Substitutions in a nanobody against a Geobacter carboxymuconolactone decarboxylase family protein

The target is a carboxymuconolactone decarboxylase family protein from Geobacter sp. FeAm09.

Target sequence: MLPEQQQKAFGEFYDTVRENRILDPKTTLLLHLGAAMAFGCSPCMEYYLGQVEGAGITAEEIGAVQGVVMAVAAGKVNAQLGEVQRRMRKERKASMNETLT

Starting nanobody, numbered sequentially along the chain: QVQLQESGGGLVQAGGSLRLSCAASGNLSNIFLTGWYRQAPGKEREFVAGIFHNGYTNYADSVKGRFTISRDNAKNTVYLQMNSLKPEDTAVYYCAVIKYPRGKPGRYYDYWGQGTQVTVSS

Backbone model:
Amino acid sequence: MLPEQQQKAFGEFYDTVRENRILDPKTTLLLHLGAAMAFGCSPCMEYYLGQVEGAGITAEEIGAVQGVVMAVAAGKVNAQLGEVQRRMRKERKASMNETLT
Amino acid sequence: QVQLQESGGGLVQAGGSLRLSCAASGNLSNIFLTGWYRQAPGKEREFVAGIFHNGYTNYADSVKGRFTISRDNAKNTVYLQMNSLKPEDTAVYYCAVIKYPRGKPGRYYDYWGQGTQVTVSS
Repeated sequence: MLPEQQQKAFGEFYDTVRENRILDPKTTLLLHLGAAMAFGCSPCMEYYLGQVEGAGITAEEIGAVQGVVMAVAAGKVNAQLGEVQRRMRKERKASMNETLT
Repeated sequence: QVQLQESGGGLVQAGGSLRLSCAASGNLSNIFLTGWYRQAPGKEREFVAGIFHNGYTNYADSVKGRFTISRDNAKNTVYLQMNSLKPEDTAVYYCAVIKYPRGKPGRYYDYWGQGTQVTVSS
């Protein structure tokens, strides 16, 4: 459990994010749900799903949020192999250089 | 604690209008959403319309253009103006609020009224 002052600060932060005056509340709820999906937090998803459904957000809209999260995850996987391969090539070069010295 | 009292239900002819009221009392701080929901016999409760803390509104597709939700902050009352009523609108209409406790992330409470009957005759 956070120290008392930090708990207070965290609560205030959370309140201002939820009640922001920049995004409409429907968009804010959908973003919270999407973040819960992206972090794989089932208790978070249950928490936000209850509010999302109570606010009249449709199954189609929820599915669109899921689709966005899945697209980002898929994009991450698609890029991973190239990144690993480049790193392995750099490590092989560095090892060969040390051997020639 | 929030207490909600619905009023304005009744019997009306198809094409007619009704205005529902939801009067709120108790601790009304930090209400996030006040919504109208309806339940017809043999069906699940469904969302009708909602008004958020900042005045943003949301409507079910089946009522868009016919129903209008509004709020009178001085009276702590939320209204549902129902125009062009259809027999399919016949249901018990419930008012509910979603409320967040201040500084308590991950918690929320909902409070419900007892409901008011709306009957639309053909």

All structures here are computed models, and the binding outcomes are predictions drawn from them, not measurements.

1. If I had to sum up the predicted effect of Asn54Glu in a word, it'd be neutral. In the binder's CDR2, Asn54 rests against the target's Pro25, while the glutamate only grazes it. A proline ring offers a charged group nothing to pair with, and loosening this contact seems to cost little. Asn54 stays.

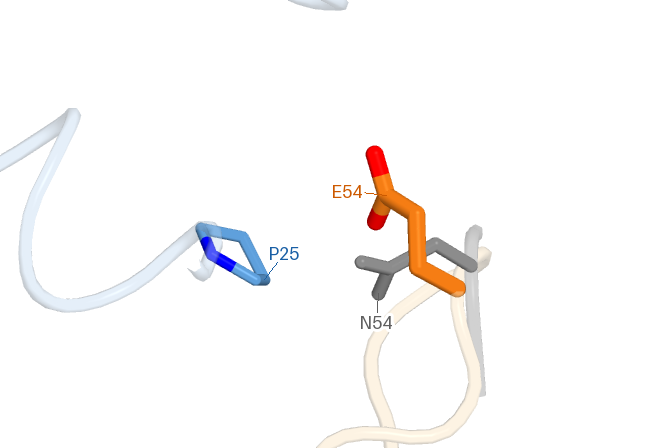
Asn54Glu beside the target's Pro25, with the old side chain in gray, the new one in orange and target residues in blue. The close-ups each come from a single predicted structure, whose polar contacts are dashed; the discussion ignores those that don't recur across predictions.

2. Tyr108Pro, in CDR3, is likely a wash for predicted binding. The tyrosine lies against the target's Tyr47 and Gln51, and proline against Gly50 and Gln51. Elsewhere, the binder's Ile98 reaches the target's Gly54, and two CDR3 backbone hydrogen bonds form to the target's Arg18. However, binder Pro105 loses target Phe10 and Gly11, and binder Tyr56 loses target Lys26. The gains and losses may simply cancel.

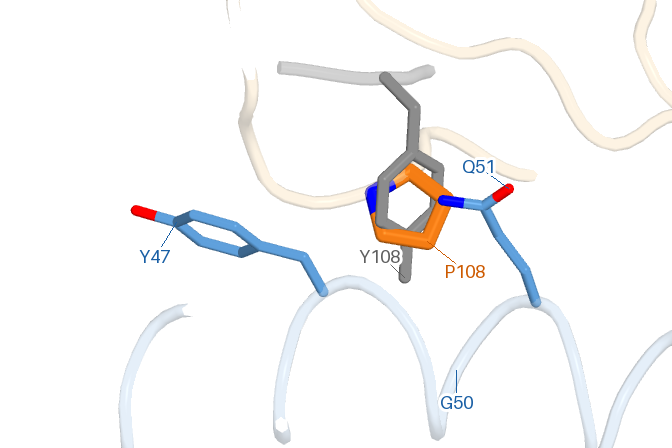
Tyr108Pro with the target's Tyr47, Gly50 and Gln51.

3. The prediction places Tyr108Leu below the best design so far, which is still the starting nanobody. Where tyrosine covers the target's Tyr47 and Gln51, the leucine variant cannot be positioned reliably, so there are no new contacts to interpret. Losing the aromatic ring is not a sufficient explanation, since proline lacks it too.

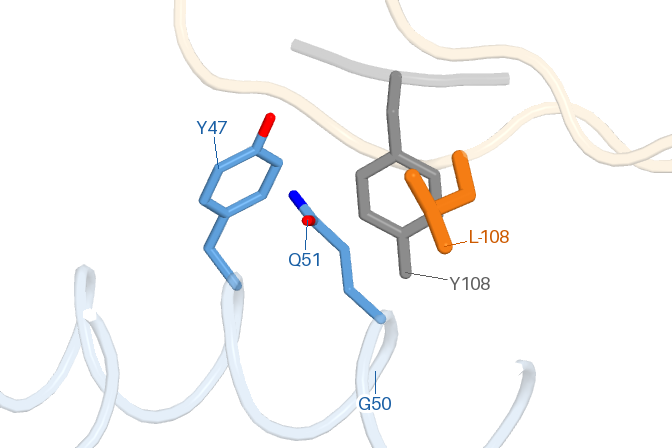
Tyr108Leu with the target's Tyr47, Gly50 and Gln51.

4. The binder bearing Ile98Arg is predicted to fall far short of the best design so far. Ile98, in CDR3, only brushes the target's Gln51, and with arginine the model settles on no dependable arrangement. My guess is that a long, charged side chain is hard to accommodate against this helix. A light contact evidently doesn't make a position free to change.

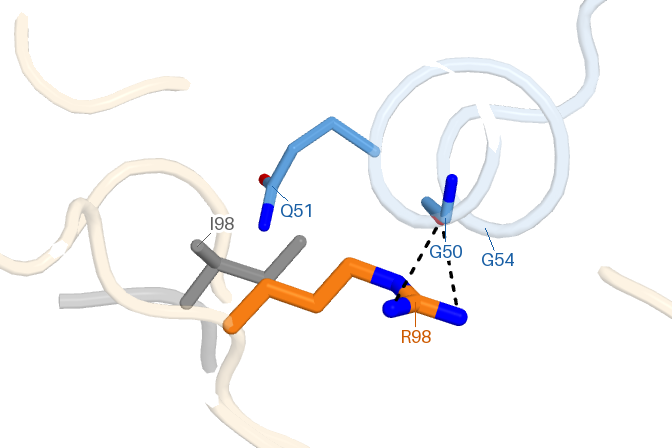
Ile98Arg with the target's Gly50, Gln51 and Gly54.

5. Compared with the best design so far, Asn58Val comes out negative for computed binding. This CDR2 asparagine hydrogen bonds to the backbone of the target's Ala55 and Gly56, where a helix gives way to a loop. Valine has no polar side-chain group and makes only glancing contact with the target's Lys26 and Ala55. The exposed backbone probably needs a hydrogen-bonding partner.

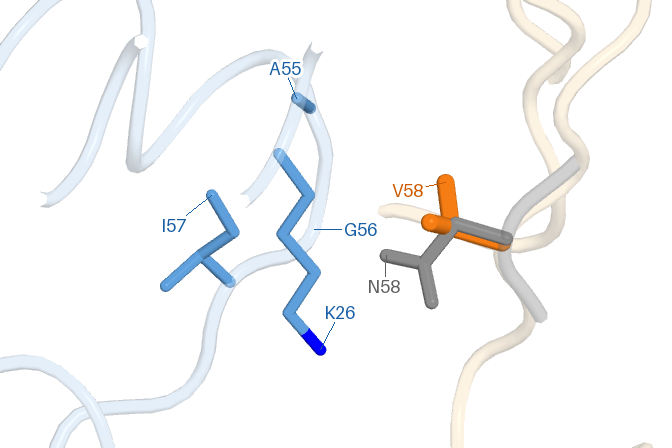
Asn58Val with the target's Lys26, Ala55, Gly56 and Ile57.

6. In a word, the prediction for Tyr108Thr is neutral. The smaller threonine keeps contact with the target's Gln51 but gives up Tyr47, and the binder's Tyr56 slips off the target's Lys26. Neither lost contact appears essential, though nothing is gained either, so tyrosine stays.

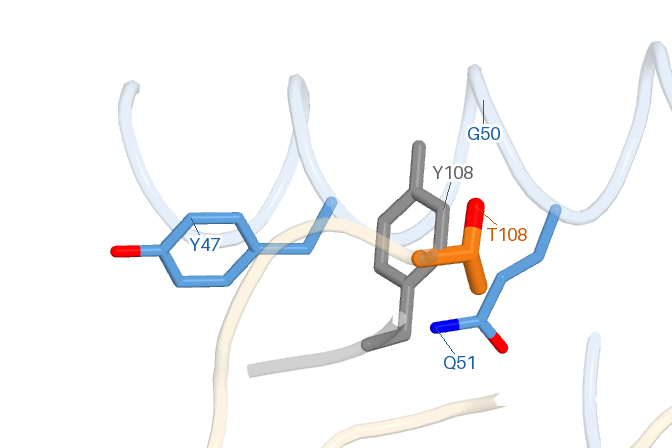
Tyr108Thr with the target's Tyr47, Gly50 and Gln51.

7. Tyr108Ile is expected to make little difference. Like threonine, isoleucine touches the target's Gln51 but not Tyr47. Binder Phe32 shifts from target Pro25 to Gln51, and binder Tyr100 moves its hydrogen bond from target Gln51 to Glu19. The binder's Ile98 also takes over from its Tyr37 in packing against target Gly54. The interface rearranges with no net predicted benefit.

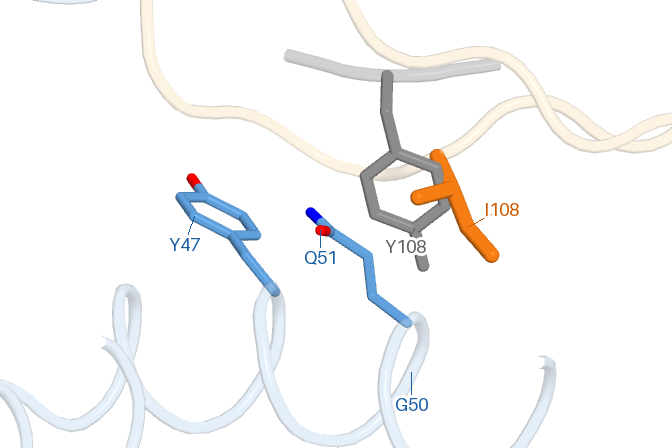
Tyr108Ile with the target's Tyr47, Gly50 and Gln51.

8. The modeling puts Leu33Phe above the best design so far. Both versions of this CDR1 residue sit against the target's Ala55, and the binder's Tyr56 actually loses contact with the target's Asp24 and Pro25. No new partner accounts for the gain, but a broad, flat ring may cover the small alanine more fully than leucine does. Phe33 is carried forward.

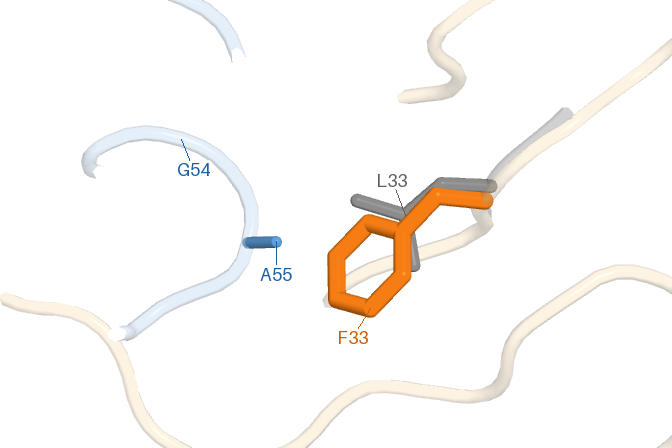
Leu33Phe with the target's Gly54 and Ala55.

9. The binder bearing Tyr108Gln is predicted to perform like the best design so far, now the Phe33 variant. Glutamine lies against the target's Gln51 and hydrogen bonds to its backbone, while the binder's Tyr100 leaves Gln51 to bond with the target's Glu19. Binder Tyr56 and Ile98 pick up target Asp24 and Gly54, respectively, and binder Phe32 loses target Pro25. The new hydrogen bond brings no overall advantage, so Tyr108 remains.

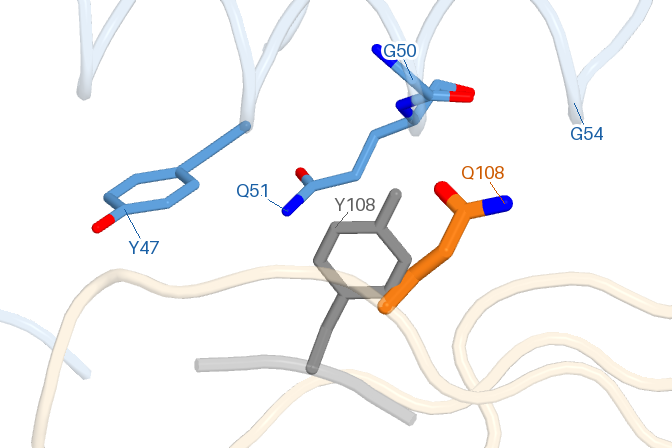
Tyr108Gln with the target's Tyr47, Gly50, Gln51 and Gly54.

10. Against the best design so far, Tyr100Ile is computed to be positive for binding. This CDR3 tyrosine contacts the target's Arg18 and Gln51, hydrogen bonding to the latter, whereas isoleucine keeps only Arg18. In CDR2, His53 gains the target's Glu19 and Tyr56 regains Asp24 and Pro25, although binder Phe32 loses Pro25. A compact hydrophobic residue may suit the aliphatic stem of Arg18 and let CDR2 settle closer. Ile100 joins Phe33.

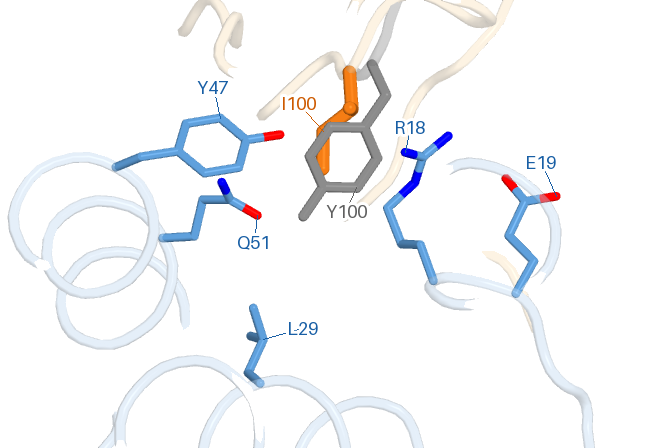
Tyr100Ile with the target's Arg18, Glu19, Leu29, Tyr47 and Gln51.

11. My short summary of the prediction for Asn58Lys would be much worse. In the current design, asparagine hydrogen bonds to the backbone of the target's Ala55, while the lysine variant yields no trustworthy placement. Lysine can donate hydrogen bonds, but it may be too long to make this one. Together with valine, it suggests that this spot needs both polarity and a short reach.

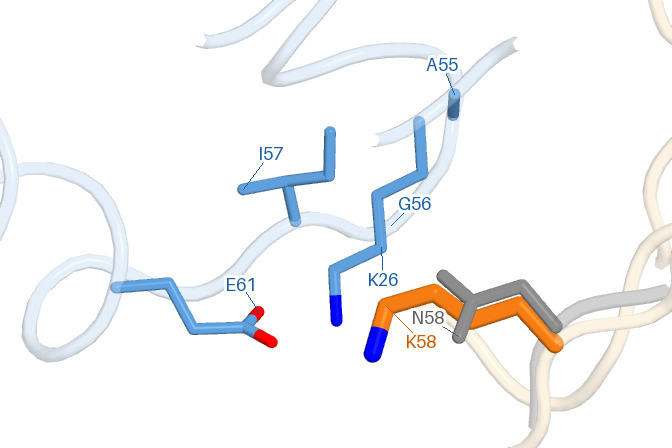
Asn58Lys with the target's Lys26, Ala55, Gly56, Ile57 and Glu61.

12. Tyr108Leu, now alongside Phe33 and Ile100, is likely a setback for predicted binding. Tyrosine here spans the target's Tyr47, Gly50 and Gln51, and leucine keeps only the last two. It is tempting to blame the loss of Tyr47, but proline, threonine and isoleucine all lose it without penalty in the starting design. The contacts don't explain why leucine fares poorly both times.

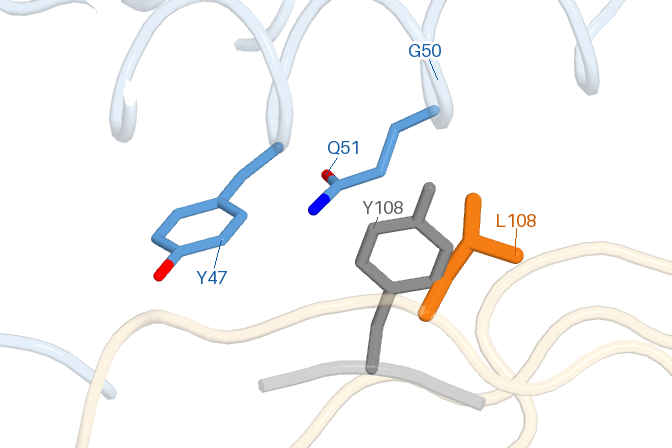
Tyr108Leu in the Phe33 and Ile100 background, with the target's Tyr47, Gly50 and Gln51.

13. The prediction ranks Leu28Ile above the best design so far. Neither residue at this CDR1 position makes a lasting contact with the target, so the interface offers no direct explanation. Isoleucine branches closer to the backbone and might influence the shape of the loop carrying Phe32 and Phe33, but that is speculation. Ile28 is kept along with Phe33 and Ile100.

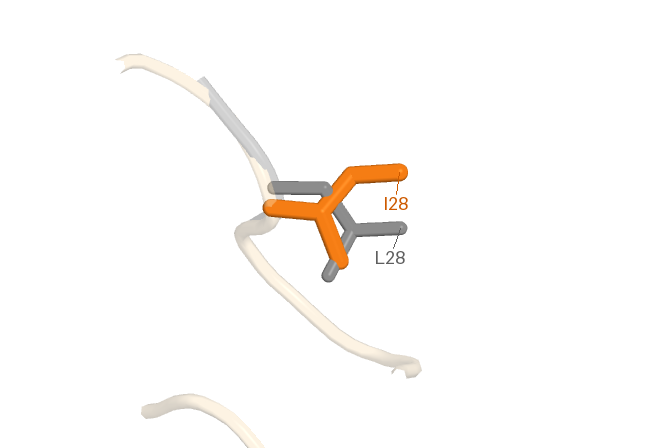
Leu28Ile, with no target residue close enough to be drawn.

14. The binder bearing Arg102Met is predicted to underperform the best design so far. This CDR3 arginine forms salt bridges with the target's Asp15 and Glu19, despite sitting near the like charge of Arg18. Methionine still leans on Asp15 but cannot pair with either acid, and binder Phe32 regaining target Pro25 does not compensate. The salt bridges appear to be worth more than any repulsion costs.

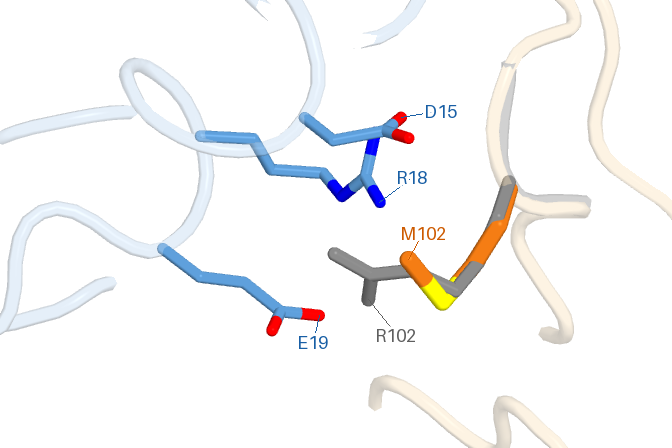
Arg102Met with the target's Asp15, Arg18 and Glu19.

15. Set against the best design so far, Asp110Arg is flat for computed binding. The CDR3 aspartate has no persistent target contact, while the longer arginine reaches the backbone of the target's Gly50 and hydrogen bonds to it. A bond made by a flexible side chain at the rim may barely repay the cost of holding that chain still. Asp110 stays.

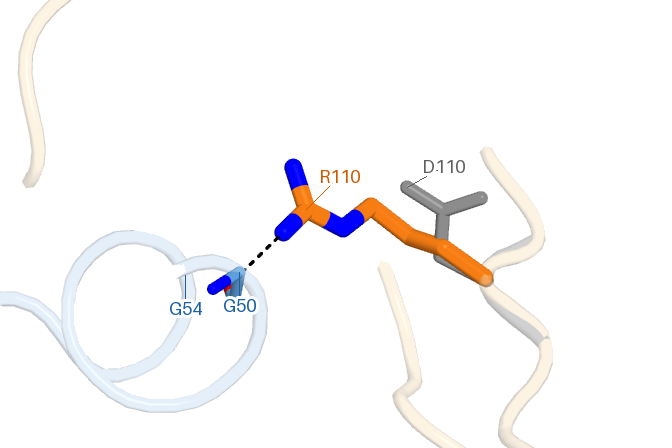
Asp110Arg with the target's Gly50 and Gly54.

16. If I had to sum up the modeled result for Phe32Glu, it'd be far worse. The CDR1 phenylalanine nestles against the target's Arg18 and Leu29. Glutamate loses Leu29 and hardly meets Arg18, and the binder's His53 also comes away from the target's Glu19. An acid near an arginine sounds attractive, but no salt bridge forms. This patch seems to call for nonpolar surface against the leucine and the arginine's stem.

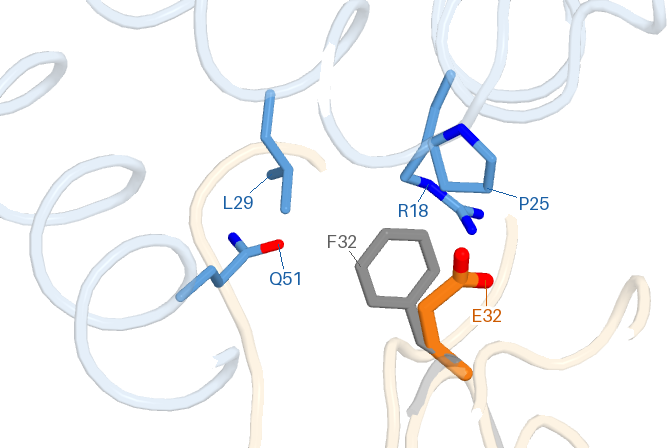
Phe32Glu with the target's Arg18, Pro25, Leu29 and Gln51.

17. Asn54Glu, this time on the design with Ile28, Phe33 and Ile100, is again a wash in the predictions. Glutamate now holds the contact with the target's Pro25 as asparagine does, while the neighboring binder His53 loses the target's Glu19. Similar results in two backgrounds suggest that this position is indifferent to the added charge. Asn54 is retained.

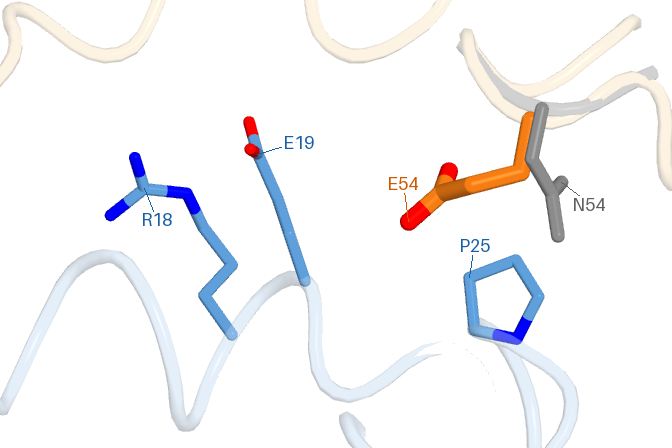
Asn54Glu in the later background, with the target's Arg18, Glu19 and Pro25.

18. The modeling places Arg107Ala level with the best design so far. This CDR3 residue hydrogen bonds to the target's Tyr47 through its own backbone, which alanine does equally well. That probably explains why removing a large, charged side chain changes so little. The substitution is not adopted.

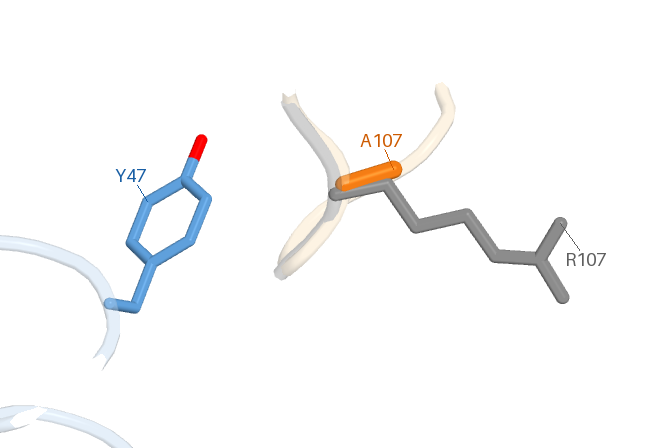
Arg107Ala with the target's Tyr47.

The best design overall carries Leu28Ile, Leu33Phe and Tyr100Ile. It is predicted to bind far better than the starting nanobody, with moderate confidence in the modeled interface.

Final sequence: QVQLQESGGGLVQAGGSLRLSCAASGNISNIFFTGWYRQAPGKEREFVAGIFHNGYTNYADSVKGRFTISRDNAKNTVYLQMNSLKPEDTAVYYCAVIKIPRGKPGRYYDYWGQGTQVTVSS

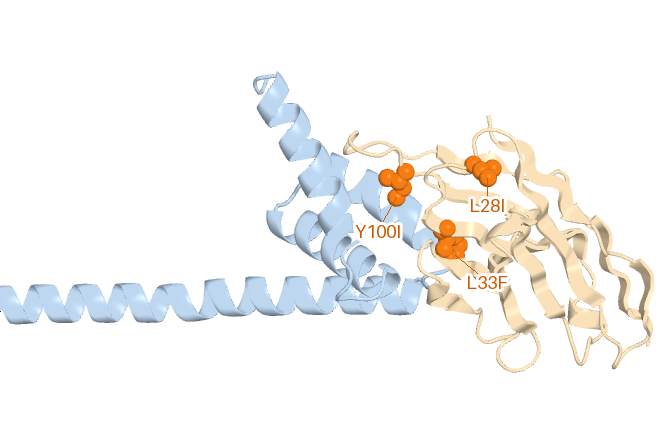
The whole final complex, with the target in pale blue, the binder in pale orange and the side chains that differ from the start as orange spheres.

So what does this target want? The predictions favor nonpolar side chains on the binder in three places: phenylalanine at 32 against the target's Arg18 and Leu29, phenylalanine at 33 over Ala55, and isoleucine at 100 beside Arg18. They also favor two specific polar interactions, with binder Asn58 bonding to the target backbone at Ala55 and Gly56, and binder Arg102 bridging the target's Asp15 and Glu19. Isoleucine is preferred at binder position 28, for reasons the contacts don't reveal. The binder's Tyr37, Phe47, Phe52, His53, Tyr56, Gly103 and Pro105 also line the modeled interface, but their importance is untested.

Binder positions 54, 107 and 110 tolerate the substitutions tried, and 108 accepts several without benefit, so an extra hydrogen bond alone is no reason to expect a gain. The predictions argue most strongly against introducing charge at 32, 58 or 98, as with glutamate, lysine and arginine, respectively. They also advise against valine at 58, leucine at 108, and giving up the positive charge at 102.